# Reading a Tryptophan-Rich Site: What Does It Ask of a Binder?

What should a binder offer W25, a tryptophan on a helix of the target, with a second one, W26, right beside it? Such side chains are broad, flat and mostly nonpolar, yet arginines crowd around them: R24, R28 and R30. Nearby lie L29, L33, H53 and F55, and further along the surface C84, R86 and W87.

The target is a bacterial DUF192 domain-containing protein.

Target sequence: MSYARLTNVTRGRVLGTGIAVADRWWQRLRGLLGRPPLVVGAGLLLTPCRAVHTFGLSYPVDVVFVDGGGAVVALYQRLAPGHCSRWHKAAAYALELPVGTLAMTGTREGDTLAWHFLAGWPQGAGGPQRALNELPR

The binder is a three-helix miniprotein. Helices 1 and 2 supply most of the contacts, and an acidic loop joins them.

Starting design: SYLLELFTYLFEAFEAAAEEDEDEDEDDLDPAIEAVKALAAAIRRLEEEALRRGEGEEEREEYDVALRKLQSILRYLRRRRRRQ

A model of the two together, with the target as the first chain:
């Protein structure tokens, strides 16, 4: 499984350093279902993705949707278990993060997020990541 | 019906994603089968809770639609695995 470092480049903040990638349809369908609660620095990048669910989870999560350029188009702080997000037509990717991550980093709509992979690059996940990884630190 | 709308969007997104990934046919299908089973079990639990609360036919229909879609996907995956 590939892991990524996720940053909010607009605010100069790190959102996570161990972001797993769900780039297969069953990984996206499952999401976090059957996985332990996310620890600080962990998360899940779903690619491509326009909606997420929390069915079967026992803990809330933060969710952020970004478009193909990495701009935040929607976010959910503390999405409760047993729910679905709305379907975000403008989204290309979704990120599921530990609850509190969005609040602590001040991440909001219109911010630009970036990620780069730590061990190999899945081809489908690399589009906006390539563009975003060219930004200064 | 808010719940039906969300299930419809979720399933449309998953169906499109599943068709997109079908070209990778060398993979072990066990993880996919387990993912579909896990989601179906989670939705079935929600349906059971709704019935215990005495909720009406509309909500039951929504869960039934979702479960039928997941069962159809599961039958397809199981048949495909047997032919590998």
């Amino acid at each position: 499984m590939s892991y990524a470092r996720l940053t909010n480049v607009t605010r100069g903040r790190v959102l996570g350093t161990g972001i797993a990638v769900a780039d297969r349809w069953w990984q996206r369908l499952r999401g976090l279902l059957g996985r332990p609660p996310l620890v600080v620095g962990a998360g899940l990048l779903l690619t491509p993705c326009r909606a997420v669910h929390t069915f079967g989870l026992s803990y809330p999560v933060d969710v952020v949707f970004v478009d193909g350029g990495g701009a935040v188009v929607a976010l959910y702080q503390r999405l409760a278990p047993g729910h679905c997000s709305r379907w975000h037509k403008a989204a290309a990717y979704a990120l599921e993060l530990p609850v509190g991550t969005l609040a602590m980093t001040g991440t909001r709509e219109g911010d630009t997020l970036a990620w780069h992979f730590l061990a190999g690059w899945p081809q489908g996940a690399g589009g906006p990541q390539r563009a975003l990884n060219e930004l200064p630190r | 019906s808010y719940l039906l709308e969300l299930f419809t969007y979720l399933f449309e997104a998953f169906e499109a994603a599943a068709e997109e990934d079908e070209d990778e046919d060398e993979d072990d299908l066990d993880p996919a089968i387990e993912a579909v089973k896990a989601l179906a079990a989670a939705i079935r639990r929600l349906e059971e809770e709704a019935l215990r609360r005495g909720e009406g036919e509309e909500e039951r229909e929504e869960y039934d639609v979702a479960l039928r879609k997941l069962q159809s996907i599961l039958r397809y995956l199981r048949r495909r695995r047997r032919r590998q």

Structures and binding effects alike are computed here, not measured in a laboratory. Each mutant is compared with the parent, the best design so far.

## L46Y

L46 sits on helix 2, against the target's F55. What happens when tyrosine, larger and able to hydrogen-bond, replaces it?

Result: predicted binding is unchanged, and the parent stays. Y46 keeps F55 and adds contact with target G82, including a hydrogen bond to its backbone. The extra contacts bring no visible gain, and the model does not show why.

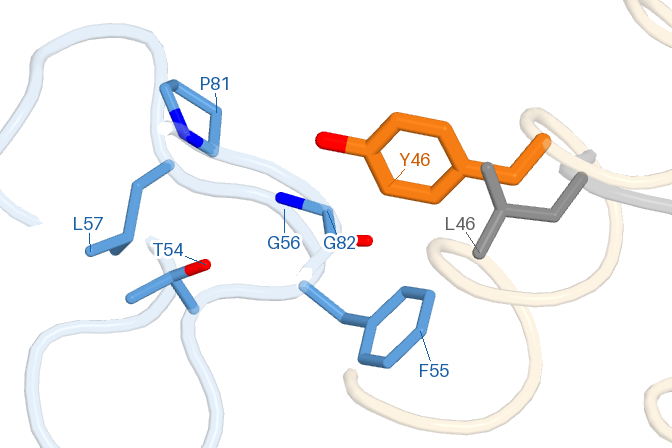
Close-up of L46Y near target F55 and G82, with the old side chain gray, the new one orange and the target blue. Each close-up shows one of several predicted models, with close polar atoms joined by dashes; only those that persist from model to model count as bonds in the text.

## E24V

E24, in the loop, forms a salt bridge with the target's R24. Can valine, uncharged and nonpolar, take its place?

Result: predicted binding is sharply reduced, so the parent is kept. V24 moves onto target W26, the whole pose shifts, and the binder's D27 loses its own salt bridge with R24. Losing a negative charge opposite an arginine probably explains much of this.

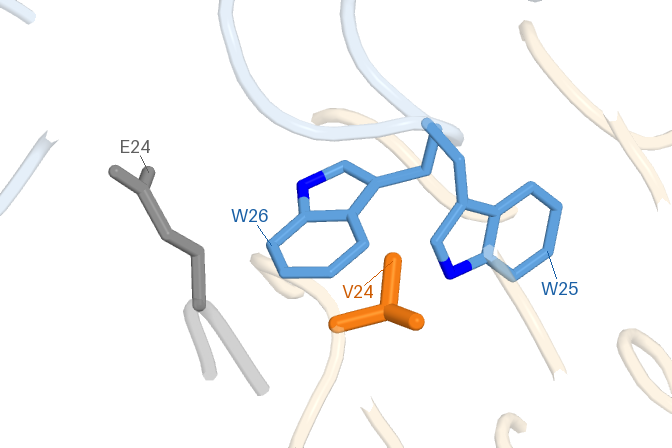
Close-up of E24V near target W25 and W26, with the old binder laid onto the new pose.

## F14V and E20F

Both residues are on helix 1. F14 packs on the target's L29, while E20 only grazes P48. Does it matter if the first shrinks to valine and the second becomes phenylalanine?

Result: predicted binding is unchanged, and neither substitution is carried forward. V14 contacts target W25 instead of L29, and F20 finds no lasting contact. The binder's L39 and A42 both gain target L33, which may offset what F14 gave up.

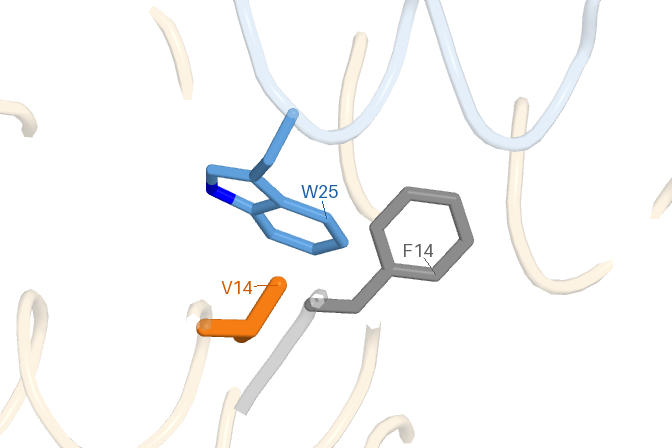
Close-up of F14V near target W25, with the old binder laid onto the new pose.

## E5R, F14L and P31V

E5 lies on helix 1 near the target's R86, F14 packs on L29, and P31, on helix 2, covers W26. What do arginine, leucine and valine do in their places?

Result: this mutant's predicted binding is sharply reduced, and the parent remains. R5 reaches target C84 and R86, L14 loses steady contact, and V31 trades W26 for R30. The binder's D27 also drops its salt bridge with R24. Placing R5 beside R86, positive against positive, is a likely cost, but the three effects cannot be separated.

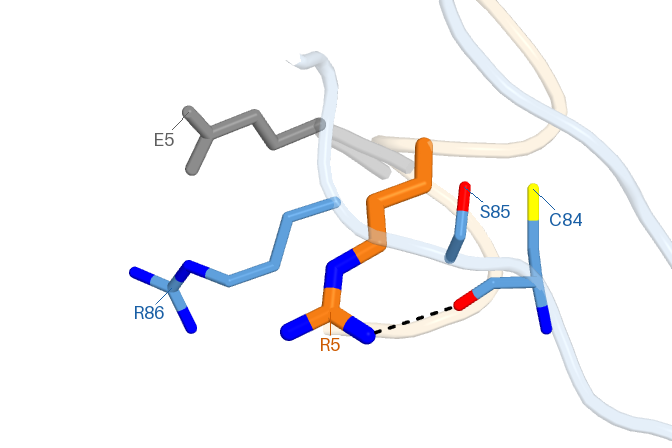
Close-up of E5R near target C84, S85 and R86, with the old binder laid onto the new pose.

## A13Q, A17M and A38L

Three alanines grow: A13 and A17 on helix 1, A38 on helix 2. A13 touches nothing steadily, A17 packs on target W25, and A38 on L33. Is there room for glutamine, methionine and leucine?

Result: predicted binding is improved, and all three substitutions enter the parent. Q13 now reaches the target's L29, M17 stays on W25, and L38 covers R30 as well as L33. Larger side chains plausibly bury more surface, though the credit is shared.

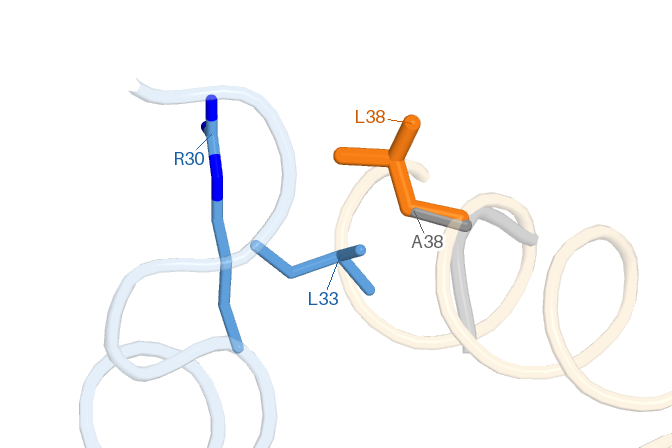
Close-up of A38L near target R30 and L33.

## T8M

T8, on helix 1, has no steady partner. Does a longer, nonpolar methionine find one?

Result: predicted binding is unchanged, and T8 stays in the parent. M8 makes no steady contact either, which fits the flat outcome.

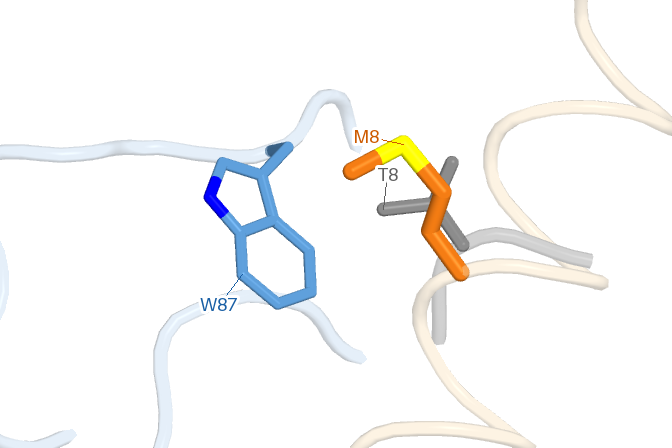
Close-up of T8M near target W87.

## Y2N, L6I and E12D

On helix 1, Y2 packs on the target's H83, L6 on F55 and E12 on W87. What follows from asparagine, isoleucine and aspartate?

Result: predicted binding is unchanged, so the parent holds. N2 and D12 lose their contacts, while I6 moves from F55 to C84. Elsewhere the binder's F14 gains target L29 and A42 gains L33, perhaps balancing the losses.

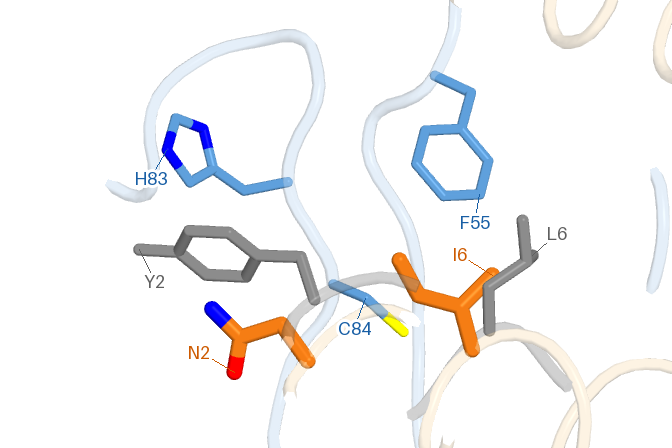
Close-up of L6I and Y2N near target F55, H83 and C84.

## E5Y and Y9F

E5 now forms a salt bridge with the target's R86. Y9, one turn along helix 1, packs on L29, A51 and H53 and hydrogen-bonds to the backbone of R28. What if position 5 becomes tyrosine and position 9 loses its hydroxyl?

Result: predicted binding is improved, and both substitutions join the parent. Y5 gives up the salt bridge but spreads over target C84, S85, R86 and W87. F9 keeps its three packing partners without the hydrogen bond, and the binder's Q13 gains one to R28. The broad aromatic contact of Y5 is a plausible source of the gain, though the pair was tested together.

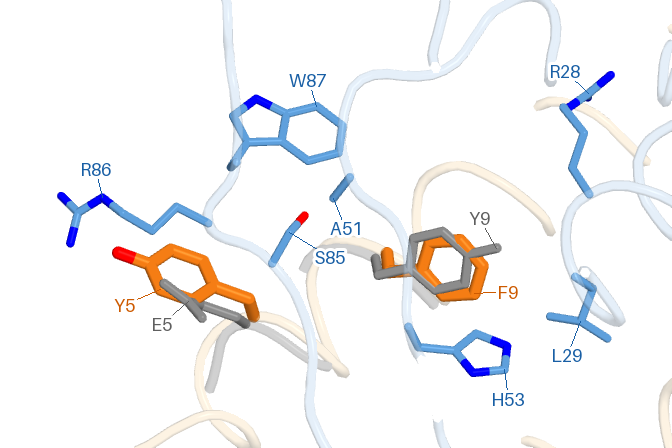
Close-up of Y9F and E5Y near target R28, L29, A51, H53, S85, R86 and W87.

## F14R and L38R

F14 now packs on target W25, and L38 on R30 and L33. Can arginine serve at both positions?

Result: predicted binding is sharply reduced, and the parent stands. R14 finds no steady contact and R38 only grazes L33, G34 and G56. The binder's D21 also loses its salt bridge with target R24. Adding positive charge to an arginine-rich site is a likely penalty, shared in unknown parts.

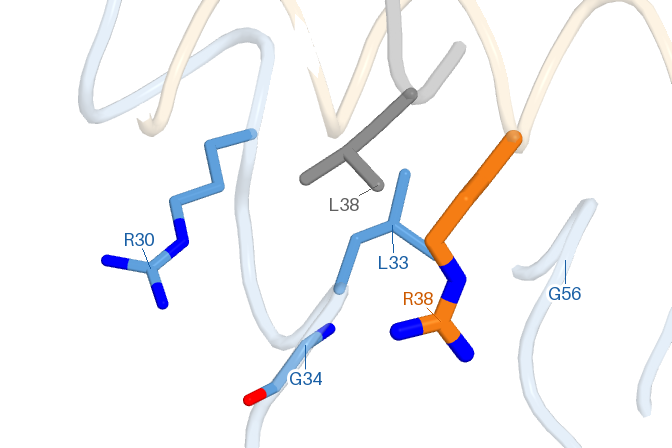
Close-up of L38R near target R30, L33, G34 and G56.

## L3D, T8D and A32G

L3 has no steady contact, T8 now touches target W87, and A32, on helix 2, packs on W25 and W26. How do two aspartates and a glycine fare?

Result: predicted binding is reduced, leaving the parent in place. D8 still touches W87, but G32 barely meets the two tryptophans, and the binder's Y5 loses target C84. Glycine has no side chain to pack, a probable contributor among three changes.

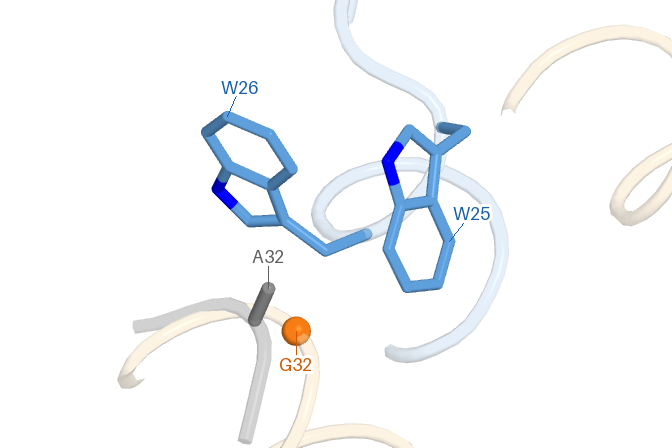
Close-up of A32G near target W25 and W26.

## T8M, on the current parent

The same substitution returns on a parent that now carries Y5 and F9, and here T8 already packs on target W87. Does the changed setting matter?

Result: predicted binding is improved, and M8 enters the parent. The listed partner, W87, is the same before and after, so the contacts alone do not explain the gain. Methionine's larger nonpolar surface may simply suit tryptophan better.

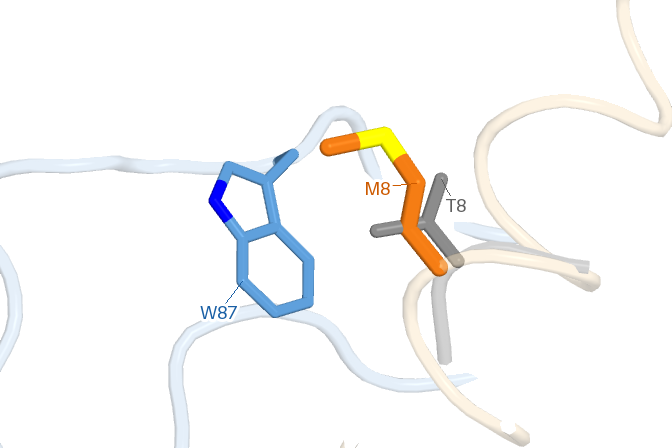
Close-up of T8M near target W87.

## E20K and V36I

E20, on helix 1, packs on the target's R24 and W25, hydrogen-bonds to the backbone of W25 and forms a salt bridge with R28. V36, on helix 2, packs on W25. What do lysine and isoleucine change?

Result: predicted binding is reduced, and neither is kept. K20 loses every steady contact, while I36 holds W25 and adds L29. The binder's D21 also loses its links to target R24 and W25. Swapping negative for positive among arginines is the likelier fault, though the pair is not separated.

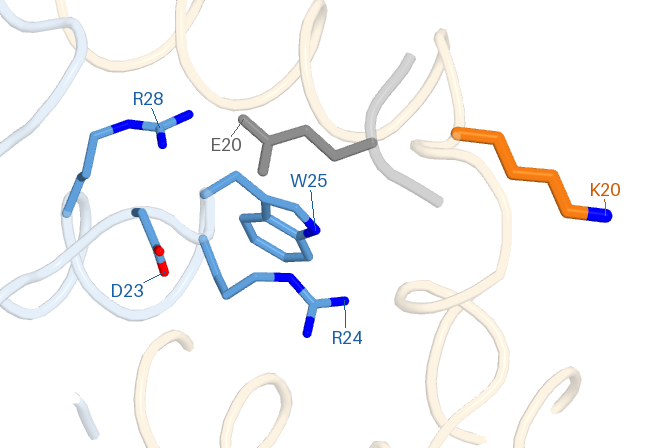
Close-up of E20K near target D23, R24, W25 and R28.

## D28E, A32G and A42V

D28, in the loop, has no steady contact. A32 covers target W25 and W26, and A42, also on helix 2, packs on L33 and F55. What do these modest changes of size do?

Result: predicted binding is sharply reduced, so the parent stays. E28 remains idle, G32 barely touches the tryptophans, and V42 adds G56. Meanwhile the binder's L39 loses target H53 and F55, and D27 loses R24. Valine may crowd a tight spot, but the mutant cannot assign blame.

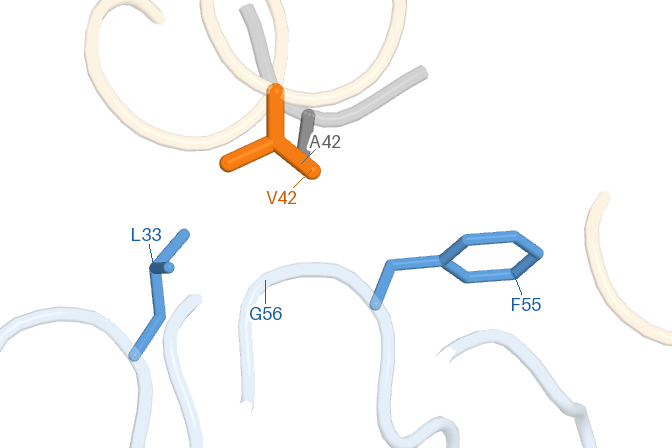
Close-up of A42V near target L33, F55 and G56.

## F9Q and E20I

F9 packs on target L29, A51 and H53; E20 holds R24, W25 and R28. Can a polar glutamine and a nonpolar isoleucine replace them?

Result: predicted binding is sharply reduced, and both are dropped. Q9 hydrogen-bonds to the backbone of A51 and touches W87, but its former packing is gone. I20 makes no steady contact. A polar side chain is probably a poor substitute for phenylalanine here, and E20's lost charge may add to the damage.

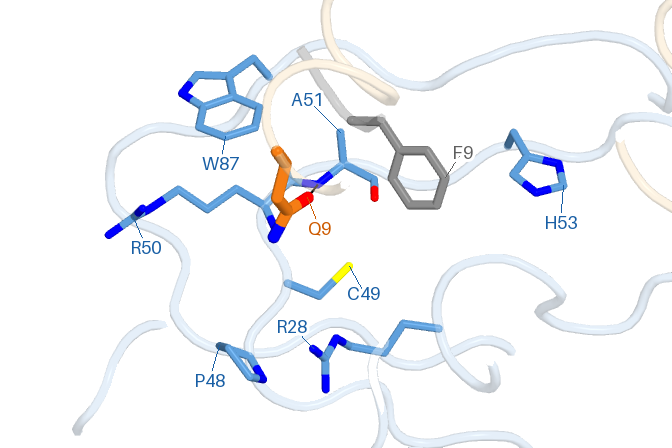
Close-up of F9Q near target R28, P48, C49, R50, A51, H53 and W87.

## M8I and D21E

M8 packs on target W87. D21, on helix 1, forms a salt bridge with R24 and a hydrogen bond to W25. Will a branched side chain and a longer acid do as well?

Result: predicted binding is unchanged, and the parent is retained. I8 stays on W87, but E21 loses both partners. The binder's E12 gains a hydrogen bond to W87, which may compensate.

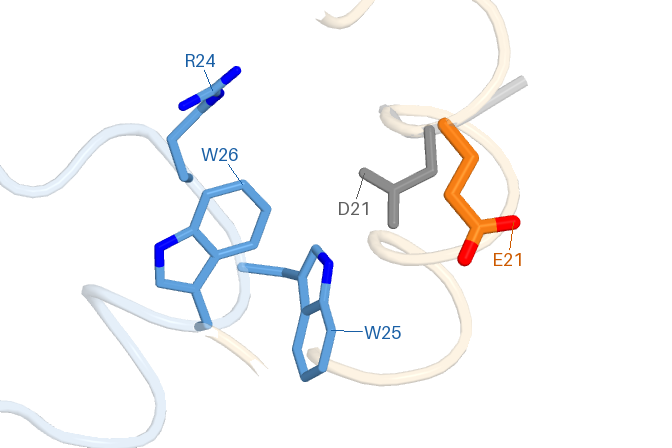
Close-up of D21E near target R24, W25 and W26.

## F9N, F14L and D27S

F9 packs on target L29, A51 and H53, F14 on W25 and L29, and the loop's D27 pairs with R24. What if all three shrink, to asparagine, leucine and serine?

Result: predicted binding is sharply reduced, and the parent is unaltered. N9 only grazes A51 and W87, while L14 and S27 find nothing steady. Two aromatic contacts and a charge pair vanish together, so their shares stay unknown.

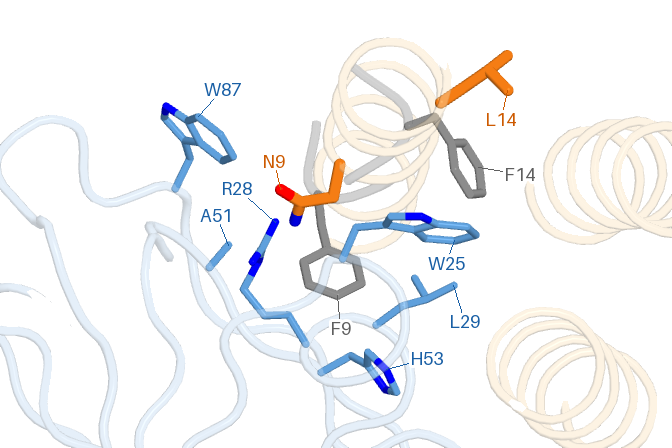
Close-up of F9N and F14L near target W25, R28, L29, A51, H53 and W87.

## F9S, M17N and A42R

F9 keeps its place by L29, A51 and H53, M17 packs on target W25, and A42 on L33 and F55. How do serine, asparagine and arginine behave there?

Result: predicted binding is sharply reduced, and nothing is carried forward. The model finds no placement it can trust, so individual contacts cannot be read. Three nonpolar side chains becoming polar or charged is a reasonable suspect.

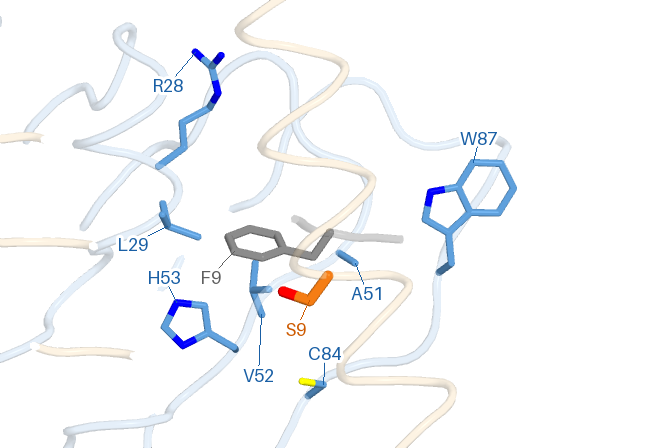
Close-up of F9S near target R28, L29, A51, V52, H53, C84 and W87.

## L6Y and L39Y

L6 packs on target F55, and L39, on helix 2, on L29, L33, H53 and F55. Does tyrosine improve on leucine at both?

Result: predicted binding is reduced, and the leucines remain. Y6 adds H53, and Y39 hydrogen-bonds to H53 but loses L33 and F55. The binder's Y5 also loses target S85, R86 and W87. The bulkier rings may disturb their surroundings, jointly or singly.

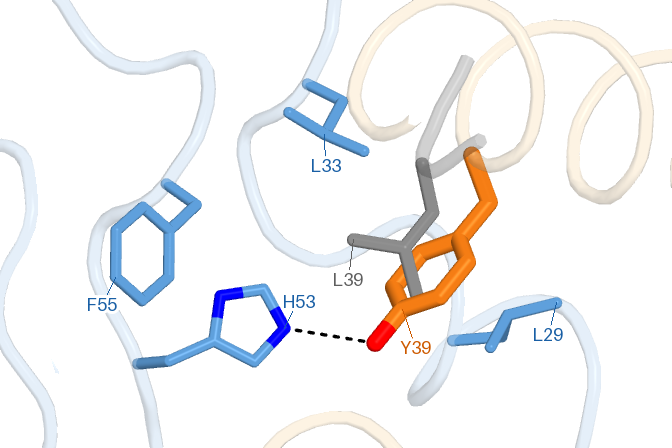
Close-up of L39Y near target L29, L33, H53 and F55.

## Y5S and L77I

Y5 spans target C84 through W87, and L77, on helix 3, packs on W25. What if they become serine and isoleucine?

Result: predicted binding is reduced, and the parent stands. S5 hydrogen-bonds to the backbones of S85 and W87 but loses its packing on C84 and S85. I77 stays on W25, while the binder's F14 loses W25 and L29. Serine's small size is a likely part of the cost.

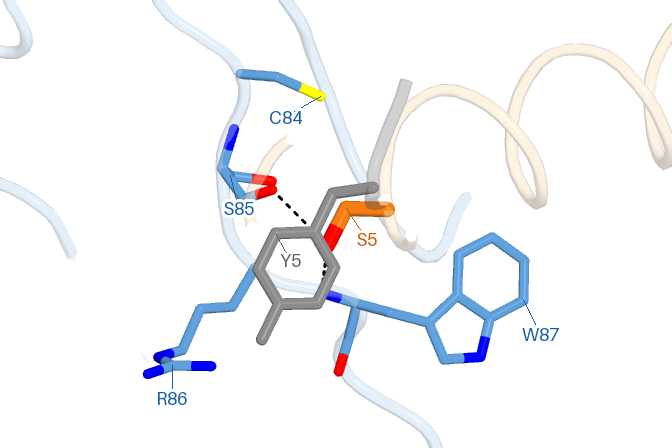
Close-up of Y5S near target C84, S85, R86 and W87.

## The final design

The last parent is the overall best, with predicted binding far better than the start. It carries E5Y, T8M, Y9F, A13Q, A17M and A38L.

Final design: SYLLYLFMFLFEQFEAMAEEDEDEDEDDLDPAIEAVKLLAAAIRRLEEEALRRGEGEEEREEYDVALRKLQSILRYLRRRRRRQ

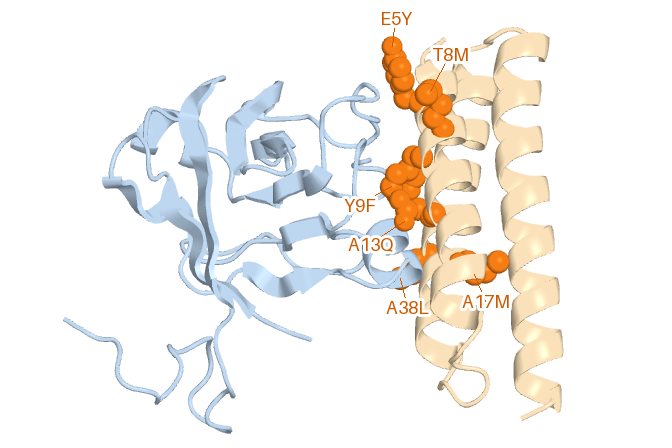
The whole final complex, target pale blue and binder pale orange, with side chains that differ from the start as orange spheres.

## What this target wants from a binder

On helix 1, the predictions favor aromatic side chains at 5 and 9: tyrosine over C84 to W87, and phenylalanine against L29, A51 and H53. Polar replacements at 9 always accompany sharp losses, though never alone. Position 8 suits methionine against W87, with a benefit that depends on the parent. Phenylalanine at 14 and methionine at 17 serve W25, although valine at 14 is tolerated in an early parent.

On helix 2, compact nonpolar residues do the work: alanine at 32 beneath the tryptophans, leucine at 38 and 39, and alanine at 42. Glycine at 32 and larger residues at 42 appear only in weakened mutants, always with other changes.

Facing the arginines, acids are favored. E24 has the clearest support, since it was tested alone; E20 and D27 have support only from combined changes, and an early E20F pair is neutral. The main thing to avoid is added positive charge, which accompanies a predicted loss every time it appears.